# Side-chain swaps in a minibinder against SsgA

The target was the sporulation protein SsgA from Actinomycetota.

Target sequence: MNSSDTTATAELGLRLVVPDRTAVPLVARLDYTANDPYAIKVAFHVGEDEPVEWIFARELLTVGIVRPVGEGDVRVWPSKGDGERTINISLSSPFGQAQFDAAISPLAEFLHRTYEIVPAGQEADYVDLDAEIEQHLYQ

Starting binder: SFLEEYYPGYSSFASYILSERTKEFVKFLKKVKDPEEQERLIEEFKEEMRELLRRELPKMLYAYPRR

Backbone model:
């Protein structure tokens, strides 16, 4: 099985929203692999530093394209700014928050590629539950 | 990074679900002296965690820093 059958990657342009200032453009690299089928790895390239890596639930992003989703300090929702559909991502803490927006079309295209690799509802077929449990139990 | 400063990180969603439960179980298991009882408890714990992961992984609607 080659990498195109089990992995997907894309670069997504997005903006960091800053109150009372021009939004800051940045790029995130999106990675998906069938052996972690519920997750999208997102690497935010913030300036010249090492990228900041986050793990997003695939379903969080998929639902967030069509309606608000998430709880607590992680929220995702769509909007119709500037004649183009955008997705908004808010990450917050007691000390502040970071908010990003991005065009929905390229994210939706990436997610579609991930569902071609592992269809929705079939993720469990790609996870070795015993391996996951034993990794934590014997470490 | 400002994102890493505010949030705990995990290697996977399975790790997110399992980490504290596994730590508590291992701590408990160290107090059990009978090897046969230990093996029974391990198999029971594994089955409980399989059921938990089957139930909770599909429902994950969260995000966190990667470790």
């Amino acid at each position: 099985m080659n990498s195109s059958d089990t992995t997907a990657t894309a670069e997504l342009g997005l903006r960091l929203v800053v109150p009372d200032r021009t939004a800051v453009p940045l790029v995130a690299r999106l990675d998906y692999t069938a052996n972690d089928p519920y997750a999208i790895k997102v690497a935010f390239h913030v300036g010249e530093d090492e990228p900041v890596e986050w793990i997003f639930a695939r379903e969080l992003l998929t639902v967030g394209i069509v309606r608000p989703v998430g709880e607590g300090d992680v929220r995702v929702w769509p909007s119709k700014g500037d004649g183009e559909r955008t997705i908004n991502i808010s990450l917050s803490s007691p000390f502040g928050q970071a908010q990003f927006d991005a065009a929905i079309s390229p994210l939706a295209e990436f997610l579609h590629r991930t569902y071609e690799i592992v269809p929705a509802g079939q993720e469990a077929d790609y996870v070795d539950l015993d391996a996951e449990i034993e990794q934590h139990l014997y470490q | 990074s400002f994102l890493e400063e505010y949030y705990p990180g995990y290697s996977s969603f399975a790790s997110y679900i399992l980490s504290e439960r596994t730590k508590e179980f291992v701590k408990f298991l160290k107090k059990v002296k009978d090897p046969e009882e230990q093996e029974r408890l391990i198999e029971e714990f594994k089955e409980e965690m399989r059921e938990l992961l089957r139930r909770e992984l599909p429902k994950m609607l969260y995000a966190y820093p990667r470790r």

Every structure and every verdict on binding here came from computation, not measurement.

## Step 1: L53M

The binder's L53, in its second helix, rested against the target's L129 and I133. The model said that L53M weakened the interface, so the starting design stayed. Methionine reached the same residues, but contacts elsewhere, including the binder's F13 with the target's A39, were lost. Branched leucine may have fitted this hydrophobic patch more snugly.

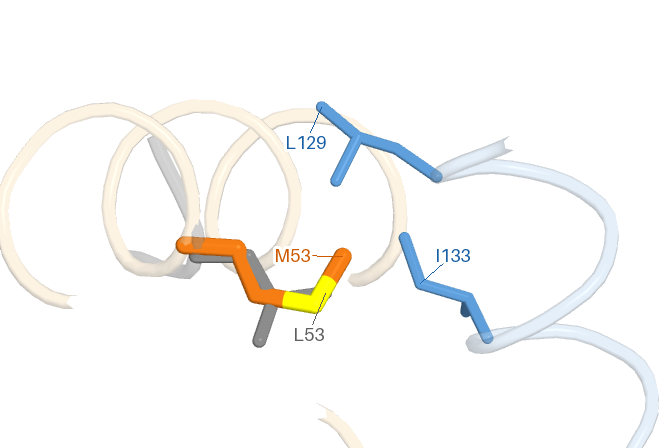
L53M beside the target's L129 and I133, with the old side chain gray, the new one orange and target residues blue. The close-ups each come from a single predicted structure, whose polar contacts are dashed; some don't hold up in repeat predictions, and the text doesn't count them.

## Step 2: S1M/T22H/A63I

The binder's S1 grazed the target's V52, T22 in the first helix met H136 and L137, and A63 in the strand sat against W54, F56 and V74. Under these swaps, predicted affinity fell sharply, and they were dropped. H22 added hydrogen bonds to the target's backbone, but I63 traded alanine's contacts for the target's I55. Isoleucine may have been too bulky there, though no swap was tested alone.

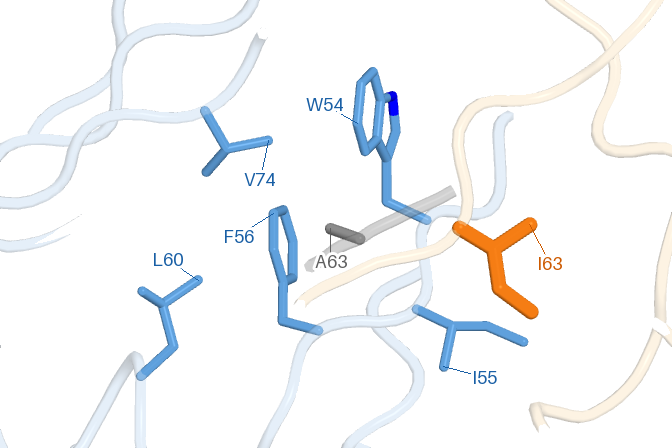
A63I with the target's W54, I55, F56, L60 and V74.

## Step 3: Y6Q/P58L/L61F

The binder's Y6 touched the target's S93 and F95, P58 touched Y38, and the loop residue L61 lay against E59, L60 and V69. Predicted binding after these swaps was worse than that of the starting design. The binder moved, Q6 and L58 held no lasting contacts, and F61 exchanged the target's V69 for V63. Losing the tyrosine and proline rings may have cost useful packing.

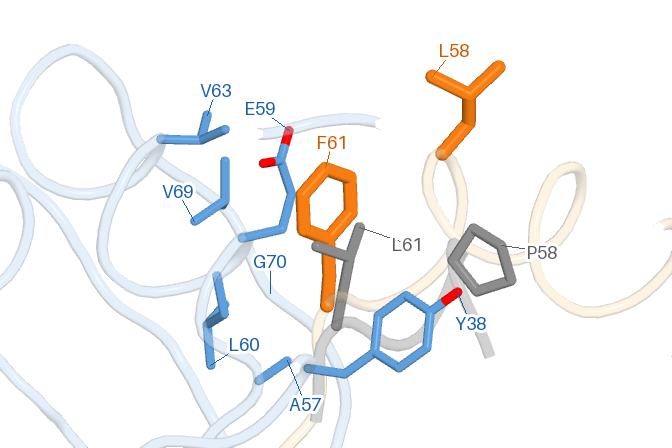
L61F and P58L near the target's Y38, E59, L60, V63 and V69.

## Step 4: F13V

The binder's F13, in the first helix, covered the target's A39, I55, F56 and A57. The model said that F13V greatly weakened the interface, and it could no longer place the binder reliably. Valine was probably too short to fill this site, and its branching next to the backbone also suits helices poorly.

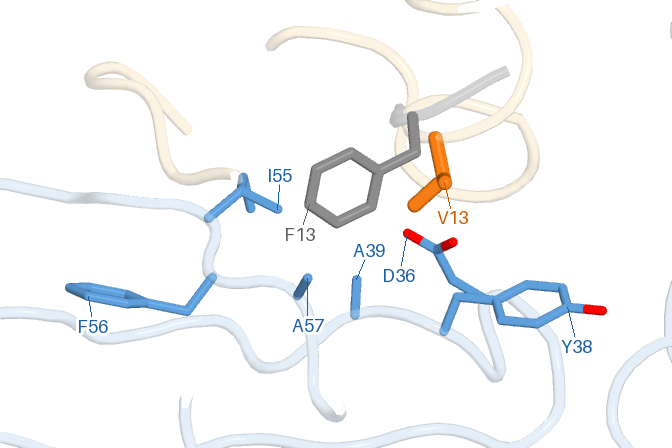
F13V with the target's A39, I55, F56 and A57.

## Step 5: F2Y/S12N/F13L

The binder's F2 touched the target's A98, S12 brushed E132, and F13 occupied the site around A39. Under these swaps, predicted affinity rose, making this the best design so far. Y2 lay against the target's D73, while N12 and L13 had no persistent partners. The binder's Y10 gained contact with the target's Y38 and V127, and its S11 hydrogen-bonded to E132. The benefit may have come from this rearrangement, and no single swap could take the credit.

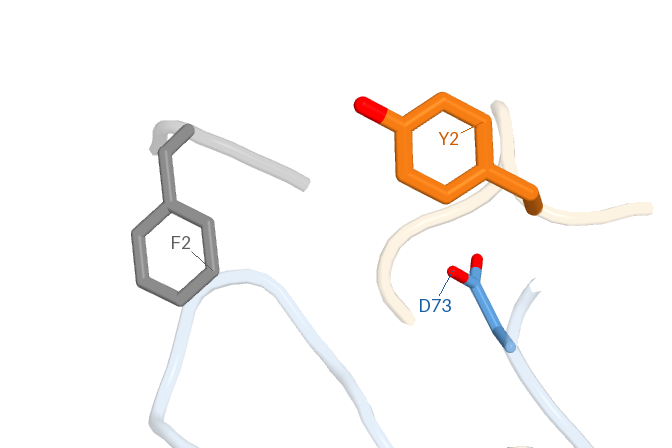
F2Y near the target's D73, with the old binder laid onto the new pose.

## Step 6: Y2K/L18S/R54W

The binder's Y2 touched the target's D73, L18 lay against E132, I133 and H136, and R54 met A124 and formed a salt bridge with D125. Predicted binding after these swaps was far worse than that of the best design so far. No trustworthy placement emerged. Removing both a hydrophobic helix contact and a charge pair was a plausible cause.

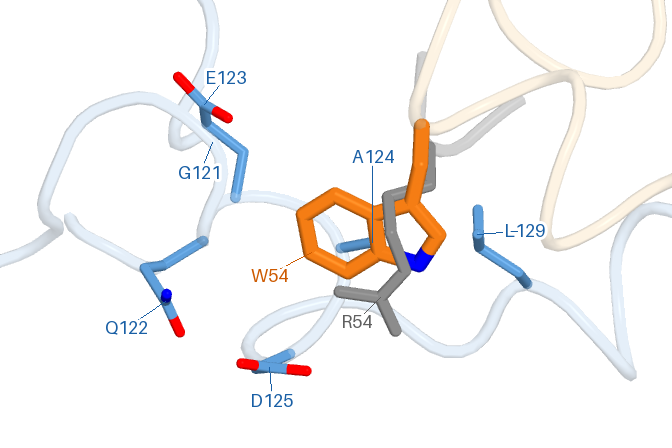
R54W near the target's A124, D125 and L129, with the variant laid onto the earlier design's pose.

## Step 7: L57M

The binder's L57, in the second helix, leaned on the target's Y38. The model said that L57M strengthened the interface, and it joined the swaps from step 5 in the best design so far. M57 kept that contact as the binder resettled. The binder's Y10 and S11 lost their new partners, but N12 hydrogen-bonded to the backbone of the target's N35, and the L13 backbone bonded to D36. Flexible methionine may have accommodated the aromatic ring in a way that let these bonds form.

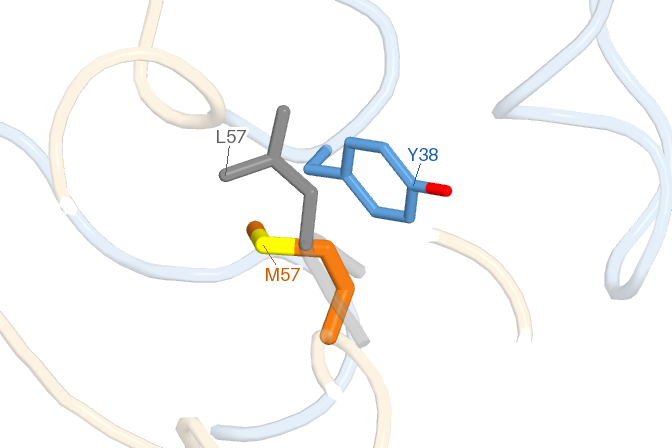
L57M beside the target's Y38.

## Step 8: Y62N

The binder's Y62, just before the strand, shared a backbone hydrogen bond with the target's A57. Under Y62N, predicted affinity dropped steeply, and tyrosine was kept. The backbone bond survived, so the contacts did little to explain the loss. The aromatic ring may have helped hold the loop in shape.

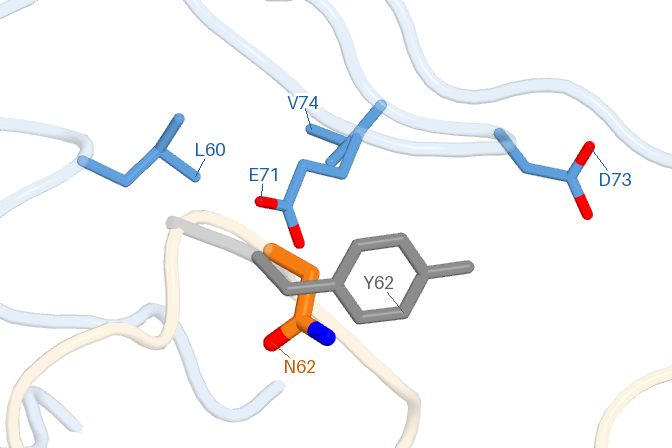
Y62N near the target's L60, E71, D73 and V74.

## Step 9: M60K

The binder's loop residue M60 only skimmed the target's A57. Predicted binding after M60K was much worse than that of the best design so far. Lysine formed a salt bridge with the target's E59, but the binder shifted, its N12 lost the bond to N35, and its L13 left A39 and A57. An exposed charge pair probably could not repay those losses.

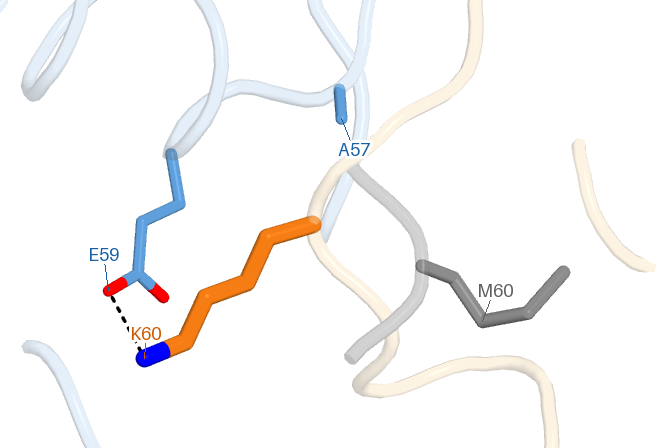
M60K with the target's A57 and E59.

## Step 10: Y62D

The binder's Y62 was again bonded through its backbone to the target's A57. The model said that Y62D severely weakened the interface, so it was discarded. Aspartate kept the bond but sat near the target's similarly charged E71, and the binder moved, losing its bonds to N35 and D36. Repulsion may have contributed, but neutral asparagine also fared badly, pointing to the missing ring as the shared cause.

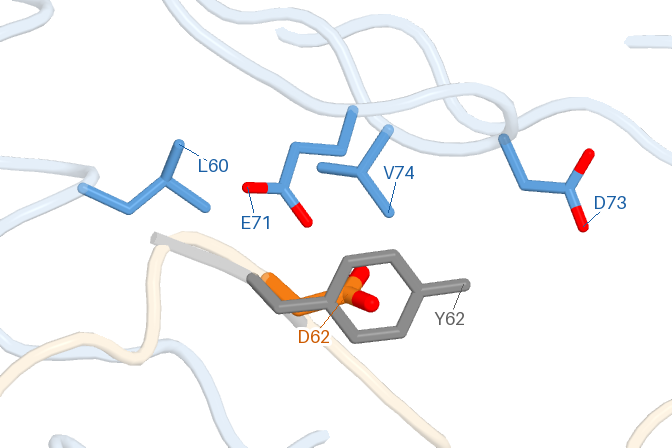
Y62D near the target's L60, E71, D73 and V74.

## Step 11: L13M

The binder's L13 nestled against the target's Y38, A39 and A57, with its backbone bonded to D36. Under L13M, predicted affinity fell a long way, and leucine stayed. Methionine kept these partners, yet the binder slid, separating its N12 from the target's N35 and its A14 from Y38 and V127. Side-chain shape here seemed to govern how neighbouring residues sat.

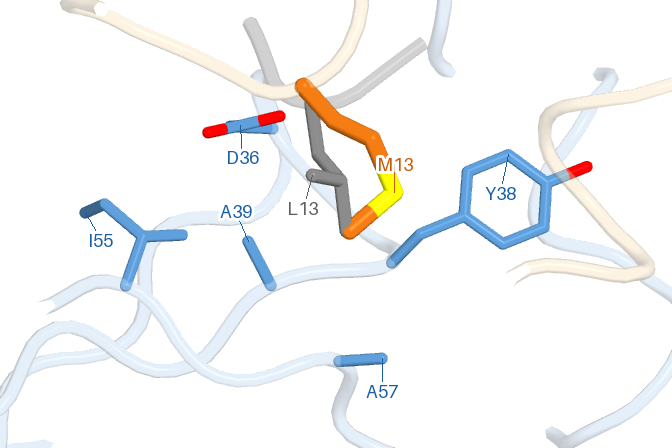
L13M with the target's D36, Y38, A39, I55 and A57.

## Step 12: L13F/L61F/R66H

The binder's L13 sat by the target's Y38, and L61 against E59, L60 and V69. Its R66 touched E53 and I55, sharing a backbone bond with E53 and lying near the positive K41. Predicted binding after these swaps was far below that of the best design so far. F61 kept leucine's partners and H66 added a hydrogen bond to the target's E53, but F13 lost its hold as the binder moved. Phenylalanine may have been too large for the arrangement adopted in step 7.

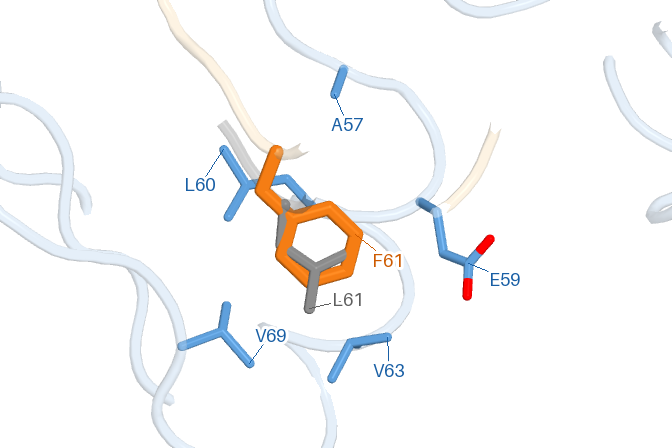
L61F with the target's E59, L60, V63 and V69.

## Step 13: L18I/T22V/L61K

The binder's L18 touched the target's E132, T22 touched E132, I133 and H136, and L61 touched E59, L60 and V69. The model said that these swaps left the interface about as strong, and they were not carried forward. I18 made only glancing contact, V22 retained the target's I133 and H136, and K61 kept leucine's partners while adding V63. Lysine's long hydrocarbon stem may have stood in for leucine, although gains and losses could have cancelled.

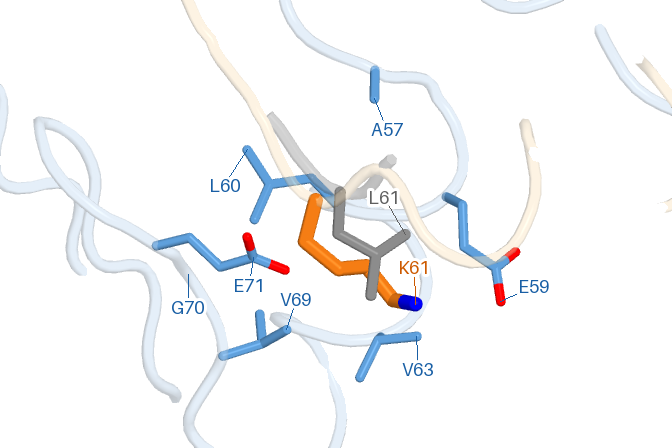
L61K with the target's E59, L60, V63, V69 and E71.

## Step 14: T22R/R50W/A63F

The binder's T22 faced the target's E132, I133 and H136, R50 lay along L129, and A63 sat against W54, F56 and V74. Under these swaps, predicted affinity plunged, and they were set aside. The model found no dependable arrangement for the complex. Crowding seemed likely, since positions 22 and 63 had also been enlarged together in step 2.

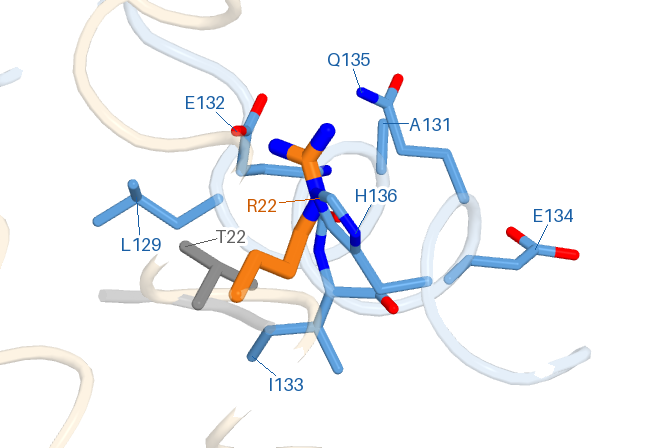
T22R near the target's E132, I133 and H136, with the variant laid onto the earlier design's pose.

## Step 15: K30N

The binder's K30, in the first helix, lay against the target's L137 and hydrogen-bonded to its backbone. Predicted binding after K30N was worse than that of the best design so far. Asparagine held no contact, and the binder shifted away from the target's N35 and D36. The shorter side chain probably could not reach far enough to secure this end of the helix.

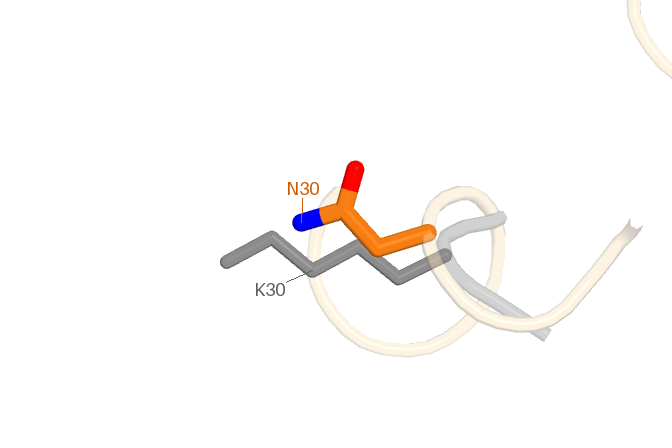
K30N with the old binder laid onto the new pose and no target residue close enough to draw.

## Step 16: M57Y

The binder's M57 rested on the target's Y38. The model said that M57Y weakened the interface substantially, so methionine remained. Tyrosine touched the target's Y38 and A57 and hydrogen-bonded to the Y38 backbone, while the binder's L18 lost E132. Despite the added contacts, a rigid ring may have fitted less well than either aliphatic side chain.

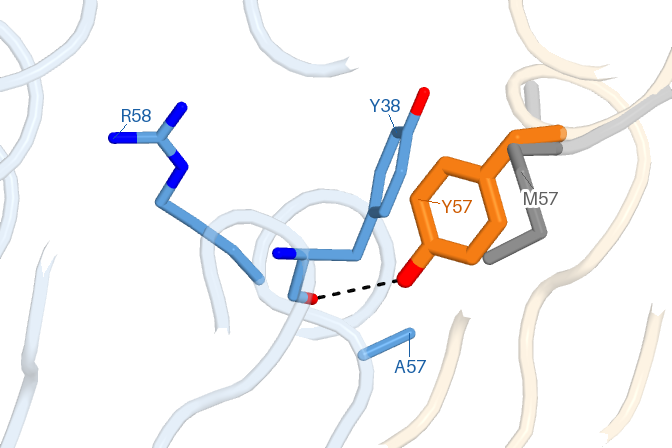
M57Y with the target's Y38, A57 and R58.

## Step 17: L13F/L61F/P65R

The binder's L13 touched the target's Y38, A39 and A57, L61 touched E59, L60 and V69, and P65 lay on W54. Under these swaps, predicted affinity declined steeply, and none was kept. R65 still met the target's W54, but F61 lost V69, F13 disengaged and the binder moved. The resemblance to step 12 suggested a problem with the shared phenylalanines, without separating their effects.

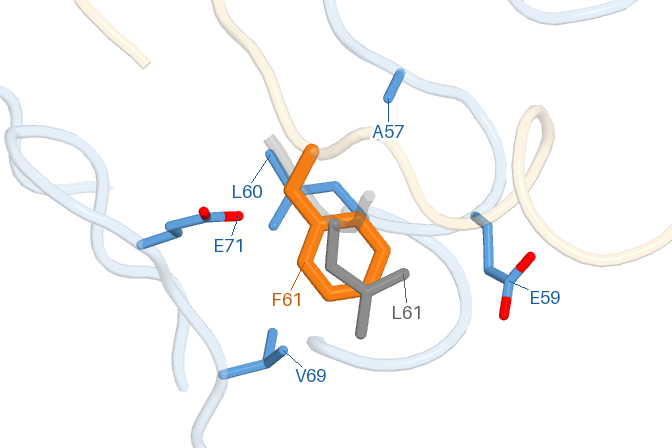
L61F with the target's E59, L60, V69 and E71.

## The resulting design

The best design overall came from step 7 and carried F2Y/S12N/F13L/L57M. Its predicted binding was far better than at the start, and its interface was modelled with confidence.

Final binder: SYLEEYYPGYSNLASYILSERTKEFVKFLKKVKDPEEQERLIEEFKEEMRELLRREMPKMLYAYPRR

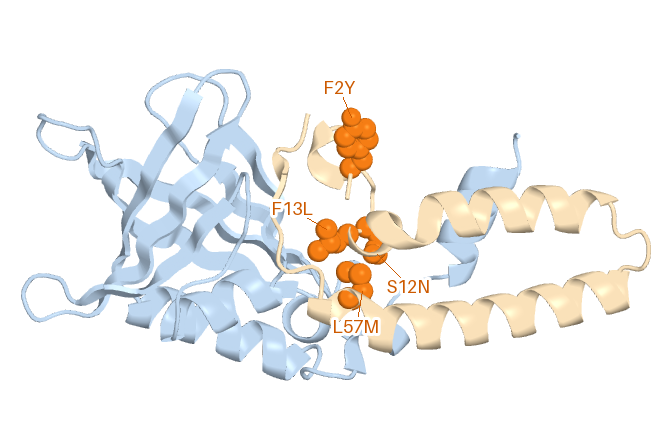
The whole final complex, with the target pale blue, the binder pale orange and side chains that differ from the start as orange spheres.

## What SsgA wants from a binder

Around the target's N35 to A39, the predictions favored leucine at binder position 13 and flexible methionine at 57, with N12 and the L13 backbone supplying hydrogen bonds.

Along the target's E53 to A57, they favored backbone pairing through binder residues 62, 64 and 66, with tyrosine at 62 and probably a small residue at 63. Position 61 appeared to accept leucine or lysine.

Across the target's A124 to L137, the favored design used hydrophobic contacts from binder residues L18, V26, F45, M49 and L53 and a compact residue at 22. Its K46 and R54 paired with the target's D130 and D125, and the long K30 reached the L137 backbone.

The predictions argued against valine or methionine at binder position 13, tyrosine at 57, lysine at 60, small polar residues at 62 and, less certainly, bulk at 22 and 63. A new hydrogen bond or salt bridge did not ensure better predicted binding, especially when contacts elsewhere were lost.